The target is a bacterial dTTP/UTP pyrophosphatase.

Target sequence: MLILASGSPRRRELLTQIGVAYMVNPSSYHEESPKKKDPQKYVQDQALGKARDVAQKFPGQWVLGADTIVALDGVMMGKPKNGTAAMEMLRELSGKKHSVYTGIALINDKKEYTKVVETKVWFRHLTDKEIKSYIASGEPLDKAGAYGIQGRAAAFVDKINGSYTNVVGLPLSQVCKLFHKAKVHV

Starting binder: ELRQMLRQLRGEARREFLENLRQFLQFLRRRFGGSSSEEARRERRQYRRKFLQFFRQYFRDYLRERRRRQ

In silico complex, binder last:
Amino acid sequence: MLILASGSPRRRELLTQIGVAYMVNPSSYHEESPKKKDPQKYVQDQALGKARDVAQKFPGQWVLGADTIVALDGVMMGKPKNGTAAMEMLRELSGKKHSVYTGIALINDKKEYTKVVETKVWFRHLTDKEIKSYIASGEPLDKAGAYGIQGRAAAFVDKINGSYTNVVGLPLSQVCKLFHKAKVHV
Amino acid sequence: ELRQMLRQLRGEARREFLENLRQFLQFLRRRFGGSSSEEARRERRQYRRKFLQFFRQYFRDYLRERRRRQ
Repeated sequence: MLILASGSPRRRELLTQIGVAYMVNPSSYHEESPKKKDPQKYVQDQALGKARDVAQKFPGQWVLGADTIVALDGVMMGKPKNGTAAMEMLRELSGKKHSVYTGIALINDKKEYTKVVETKVWFRHLTDKEIKSYIASGEPLDKAGAYGIQGRAAAFVDKINGSYTNVVGLPLSQVCKLFHKAKVHV
Repeated sequence: ELRQMLRQLRGEARREFLENLRQFLQFLRRRFGGSSSEEARRERRQYRRKFLQFFRQYFRDYLRERRRRQ
């Protein structure tokens, strides 16, 4: 039975959606600020750190870790510190293409499988009024890039190229490929 | 033993514990629900032991974190 090393409700919902049985044990791994230039390396390291932290507690059990970041022109956007930071992030994303990177790590003892998944996302132009209204909802504050595609920000997205579930926070197609590769019974 | 742990859990930790328990029971039903073979019973018992091991560790971490906040 899989252990999910994430407290994210979105990741739980995604696993439930595809009928995967799991238990949740959020990682105590401290997230680093996304100051690094390489978003792929960053999310890979974060996903591994979270999975390893939990896996050391549960020998012989499969642990899934994940981490998601938004990048615009190679510059990473983590979670906003406050509403002002969220406003700045959304203004920068407005009318532009950005990338969402999710790292996934699947670990059992010394067996480690990783993947980084990129999805390109296009925002339409956003007015300051729209951005302020969205921030007032509270949705942006716990999300990379100050938005979540499952919620009200669905109305901001013109187009995606890649995996929708990757933008939500867990690339289900690639997660299932790792399950098959590792021969995980889910 | 699970009832004793559940009694001491509060708030978000209690909700998470209950959700994990529901997931585990669902998993057992899906995997073993139509089988009564000796091999199926043996495997089911192994999962139960791993599940208890998981919740004991979860509970120890919860108690440690609660004391750290005191």

All structures and binding changes described here are a computational model's predictions rather than experimental observations.

Problem: The starting binder is the first reference. What does F24K/R31K, in its second helix, do?

Solution: The predicted effect is negative. The binder trades an aromatic ring and an arginine for lysines, but neither design is placed reliably on the target, so contacts cannot explain the result.

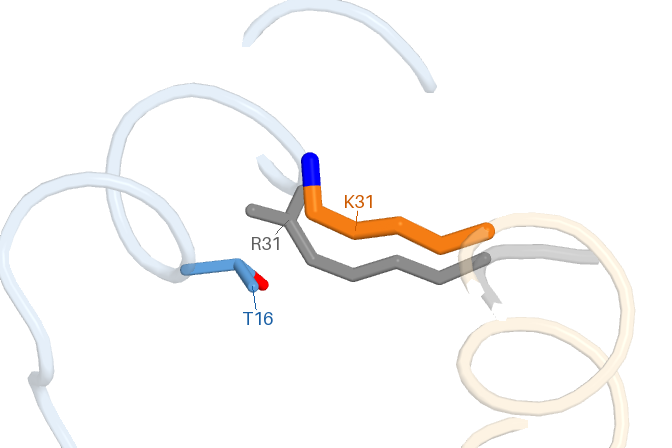
R31K near target Thr16, with the old binder overlaid on the new pose, the old side chain gray, the new one orange and the target blue. In every panel, a dashed line is a polar contact in that particular model; some don't hold up in repeat predictions, and the text doesn't count them.

Problem: F27L/F51W shrinks one phenylalanine in helix 2 and enlarges another in helix 3. How does this design fare?

Solution: It is less likely to bind, by the model. Both positions stay hydrophobic, the pose remains uncertain, and the two effects cannot be separated.

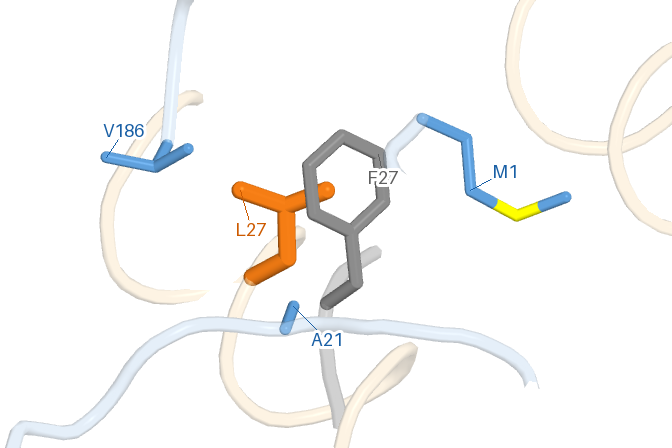
F27L with target Met1, Ala21 and Val186.

Problem: What follows from N20L alone, in helix 2?

Solution: The mutation is expected to hurt. Leucine lacks asparagine's hydrogen-bonding amide, which may matter, though no lost partner can be identified without a dependable pose.

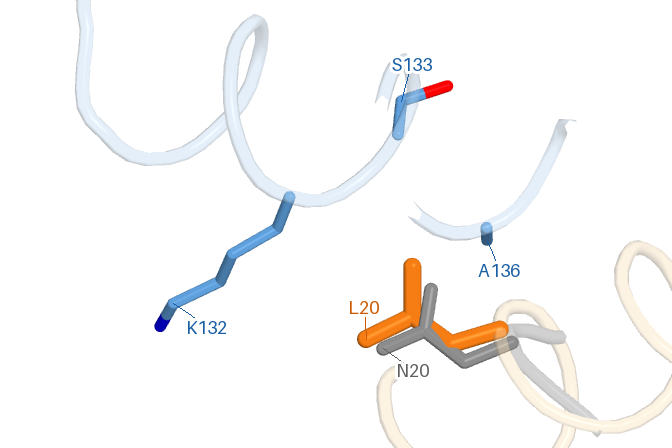
N20L near target Lys132, Ser133 and Ala136, with the old binder overlaid on the new pose.

Problem: How does F27I/K50R compare with the reference?

Solution: It is predicted to be neutral. A branched side chain replaces a ring in helix 2, and helix 3 keeps its positive charge. The binder still has no settled position, and the reference stands.

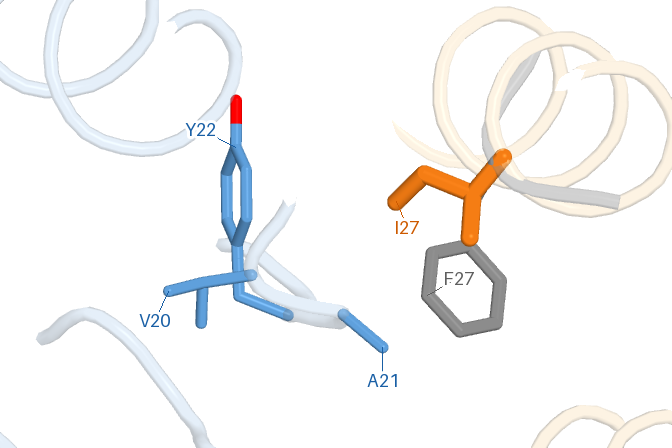
F27I near target Val20, Ala21 and Tyr22, with the old binder overlaid on the new pose.

Problem: What if that helix 2 position takes a larger ring, through F27W?

Solution: The computed outcome is about the same. The extra aromatic surface brings no reliable pose, and the mutation is set aside.

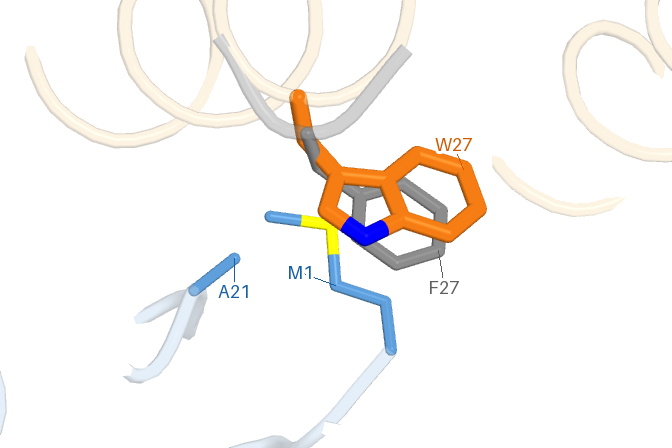
F27W with target Met1 and Ala21.

Problem: F24Y/F55W alters one ring each in helices 2 and 3. What is the effect?

Solution: The pair is computed to be unfavorable. Both rings gain bulk and a polar group, but the placement is too uncertain to suggest a cause.

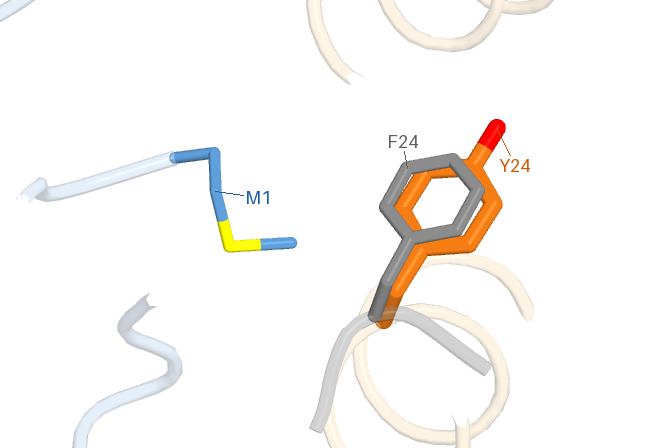
F24Y with target Met1.

Problem: E16L replaces an acidic side chain in helix 2 with a hydrophobic one. What happens?

Solution: The predicted effect is strongly positive. The binder now has a well-defined pose, in which its Leu16 rests against target Val24 and Pro26. These nonpolar residues probably suit leucine better than glutamate, whose charge is costly to bury. This design becomes the reference.

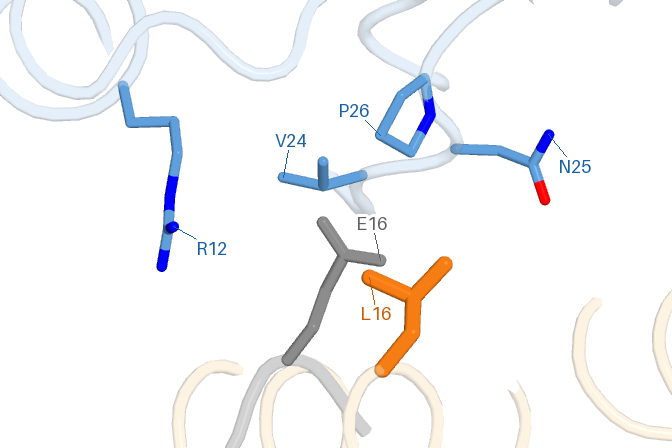
E16L with target Arg12, Val24, Asn25 and Pro26.

Problem: With E16L carried forward, what does F27P/Y58L do?

Solution: It is predicted to be highly deleterious. Binder Phe27 lies against target Val20 and Ala21, whereas proline reaches only Ala21 and may distort helix 2. In helix 3, binder Tyr58 packs against target Phe58, while leucine only grazes target Asn25.

The pose moves, costing binder Gln23 its hydrogen bonds to target Tyr22 and binder Tyr47 its contact with target Ala21. Binder Phe54 picks up target Met1 and Asn25, and binder Asp61 forms a salt bridge with target Lys57, but these gains apparently fall short.

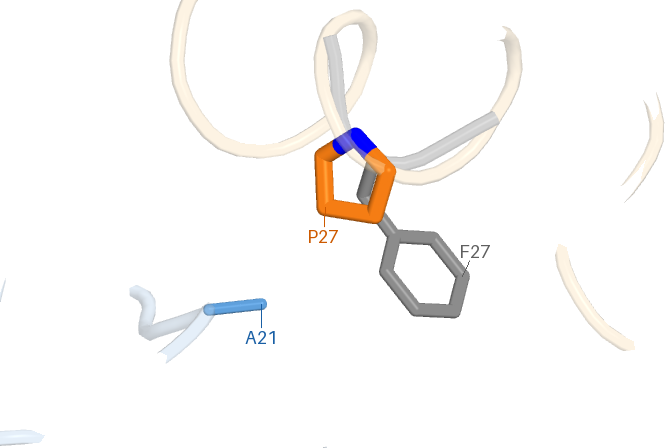
F27P near target Ala21, with the old binder overlaid on the new pose.

Problem: How does the single mutation F27V fare?

Solution: The design is far less likely to bind, by the model. Valine keeps target Ala21 but loses Val20. Binder Gln23 loses its hydrogen bond to the backbone of target Tyr22, and binder Tyr47 and Lys50 leave target Ala21 and Met1, respectively, although binder Phe54 gains target Asn25. In this pose, position 27 seems to need more reach than valine offers.

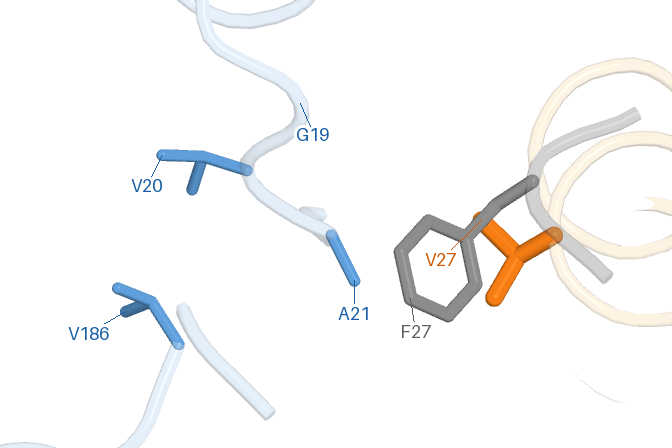
F27V with target Gly19, Val20, Ala21 and Val186.

Problem: F24L/Y58W removes a ring from helix 2 and enlarges one in helix 3. What is the net effect?

Solution: The pair is expected to hurt. Binder Phe24 covers target Met23, but leucine finds no lasting partner. Tryptophan only brushes target Asn25 and Phe58, where tyrosine packs against the latter. Binder Gln57 also loses its hydrogen bond to the backbone of target Pro59, and binder Asp61 its contact with target Lys57. Either mutation could be responsible.

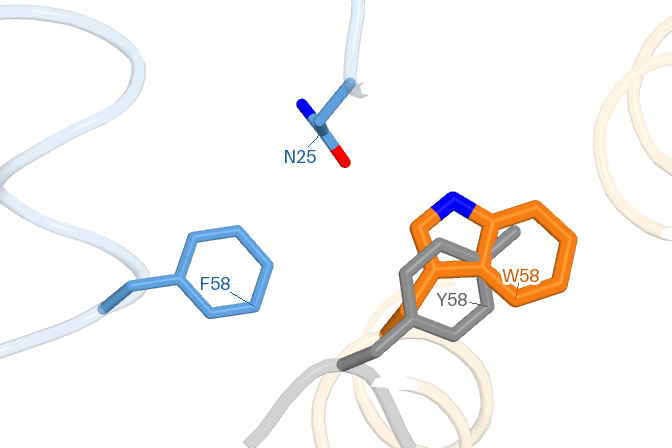
Y58W with target Asn25 and Phe58.

Problem: What comes of A13P/E39D, in helices 2 and 3?

Solution: The predicted effect is neutral. Neither position touches the target consistently before or after, which may be why even proline is tolerated. Binder Arg31 gains a hydrogen bond to the backbone of target Gly19 without evident benefit, and the reference stays.

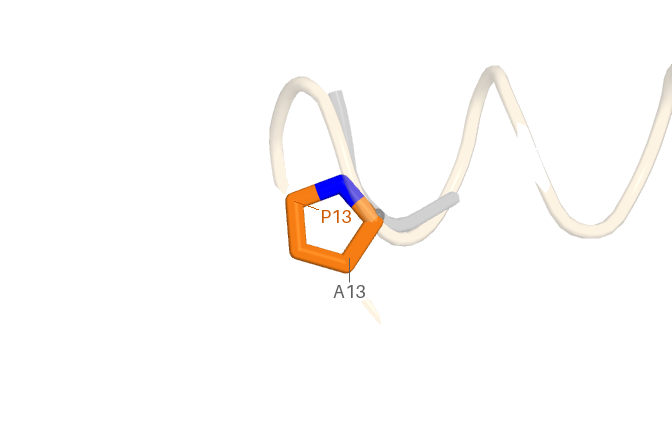
A13P, with no target residue near enough to draw.

Problem: R30D/Y47V reverses a charge in helix 2 and trims a side chain in helix 3. How does it compare?

Solution: It is computed to be very unfavorable. Binder Arg30 only skims target Thr16, but binder Tyr47 sits against target Ala21 and hydrogen-bonds to the backbone of Val186. Neither replacement holds a contact.

The binder shifts, and its Gln23 lets go of target Tyr22. New contacts form from binder Glu12 and Leu16 to target Arg12, and from binder Phe27 to target Met1. Losing the tyrosine is a plausible cause, but the charge reversal may contribute too.

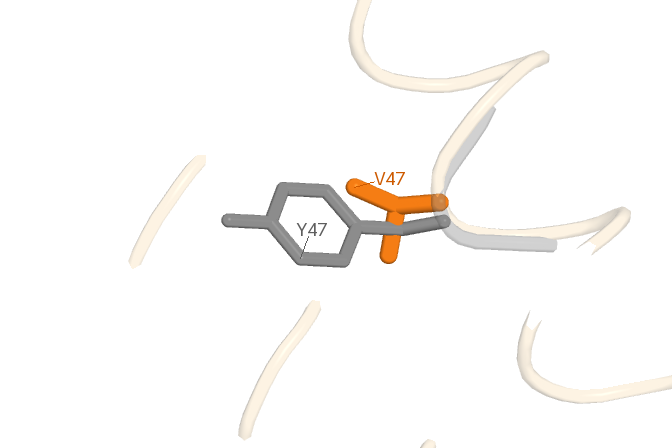
Y47V, with the old binder overlaid on the new pose and no target residue near enough to draw.

Problem: What happens when N20M/F55M puts methionine into helices 2 and 3?

Solution: The predicted effect is strongly negative, and the pose becomes uncertain. In the reference, binder Asn20 touches target Met23 and hydrogen-bonds to the backbone of target Val24, while binder Phe55 hardly reaches Met23. Methionine cannot reproduce the amide's bond. That explanation would also fit N20L, though a cost from F55M cannot be excluded.

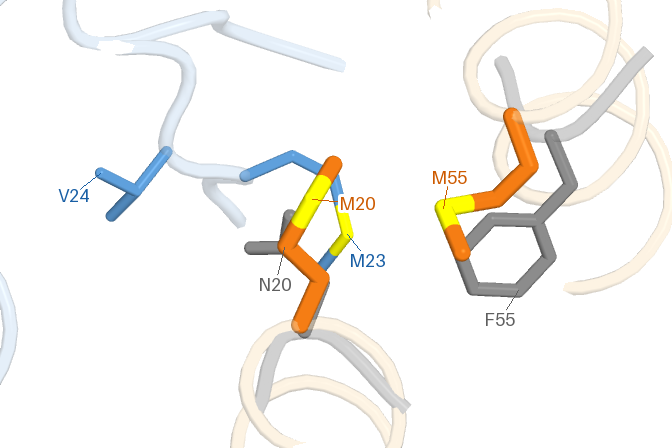
N20M/F55M overlaid on the earlier design's pose, with target Met23 and Val24.

Problem: E43Q removes a charge from helix 3. What is the result?

Solution: It is predicted to be neutral. Neither glutamate nor glutamine engages the target steadily, so this charge probably matters little. The mutation is not kept.

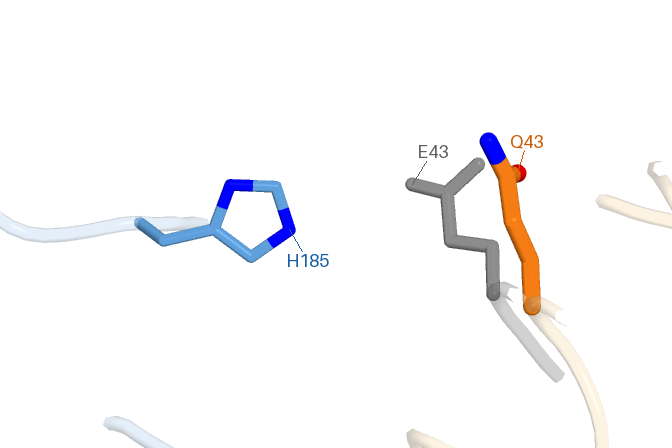
E43Q with target His185.

Problem: What does Q57T, a polar swap in helix 3, do?

Solution: It is predicted to be deleterious. Binder Gln57 lies against target Phe58 and hydrogen-bonds to target Gln61 and the backbone of Pro59. Threonine keeps the packing but neither bond, presumably because it is too short. Binder Tyr58 also comes off target Phe58, while binder Phe54 gains target Asn25.

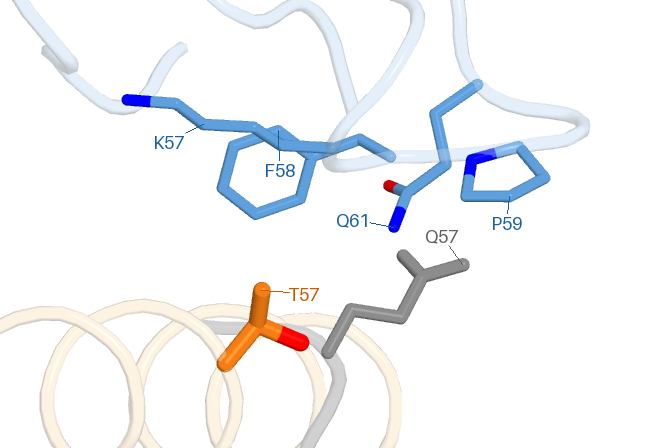
Q57T with target Lys57, Phe58, Pro59 and Gln61.

Problem: How does F51L/Q53R, also in helix 3, fare?

Solution: The pair is expected to help. Binder Leu51 preserves phenylalanine's contact with target Met23, so a ring seems unnecessary there. Binder Arg53 packs against target Gln61, which the shorter glutamine only grazes. That added reach may explain the gain, but neither mutation is tested alone. Both join E16L in the new reference.

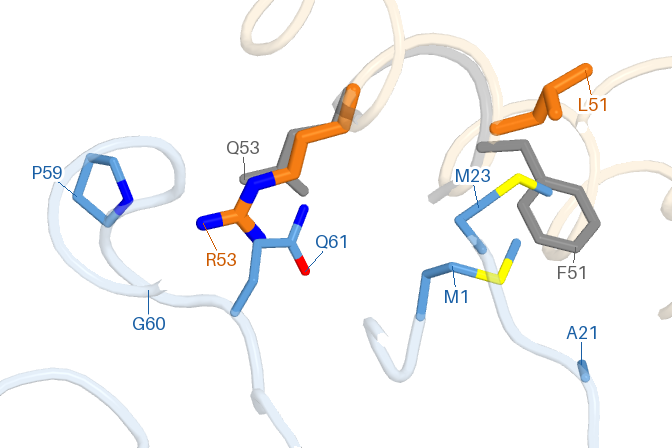
F51L/Q53R with target Met1, Ala21, Met23, Pro59, Gly60 and Gln61.

Problem: D61E lengthens an acidic side chain in helix 3. What changes?

Solution: The design is about as likely to bind, by the model. Either acid rests against target Lys57, so the extra methylene appears to add nothing. The reference keeps aspartate.

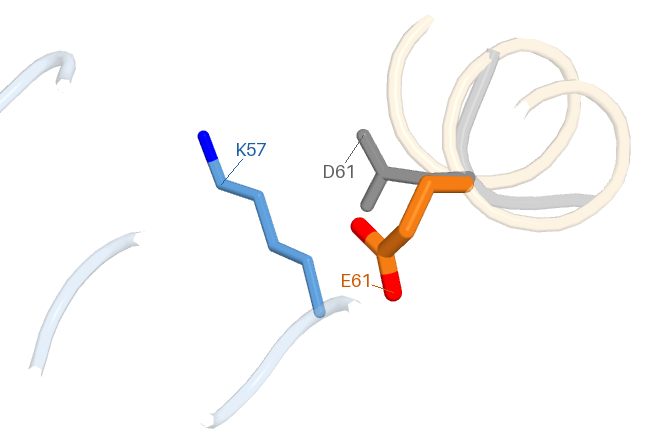
D61E with target Lys57.

Problem: What is the effect of F27V/L51D?

Solution: It is computed to be highly unfavorable, and no reliable pose remains. In the reference, binder Phe27 covers target Val20 and Ala21, and binder Leu51 meets target Met23. F27V is already very costly alone in the earlier design, and placing a charge beside methionine probably adds to the damage.

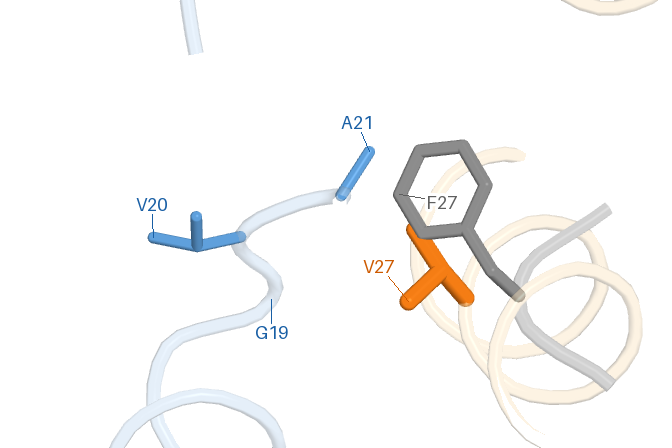
F27V with target Gly19, Val20 and Ala21.

The best design overall carries E16L/F51L/Q53R. By the model, it is far more likely to bind than the starting binder, and its interface is confidently predicted.

Final sequence: ELRQMLRQLRGEARRLFLENLRQFLQFLRRRFGGSSSEEARRERRQYRRKLLRFFRQYFRDYLRERRRRQ

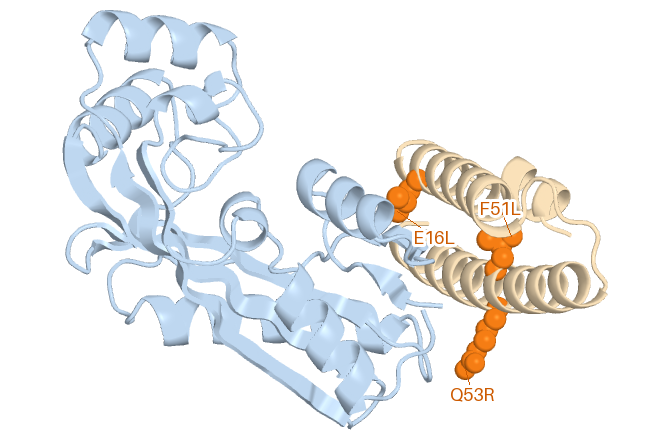
The final complex, with the target pale blue, the binder pale orange and the side chains that differ from the start as orange spheres.

The predictions favor two helices that cover the target's strand around Met23 and the nearby loops with hydrophobic side chains. The clearest gain comes from binder Leu16 against target Val24 and Pro26. Binder Phe24, Leu51 and Phe54 gather around target Met23, binder Phe27 and Tyr47 cover target Ala21, and binder Phe54 and Tyr58 meet target Phe58.

Around that packing, the model favors polar groups that reach specific partners: binder Asn20 for the backbone of target Val24, binder Gln23 for target Tyr22, and binder Gln57 for target Pro59 and Gln61. Charged residues complete the predicted interface, with binder Glu19, Lys50, Arg53 and Asp61 meeting target Arg12, His185, Gln61 and Lys57, respectively.

In this pose, the predictions argue against shortening binder Phe27 or Gln57. With less certainty, because the evidence comes from paired mutations or uncertain poses, they also discourage removing the amide at binder position 20, replacing the aromatic residues at 24, 47 and 58, or putting an acid at 51.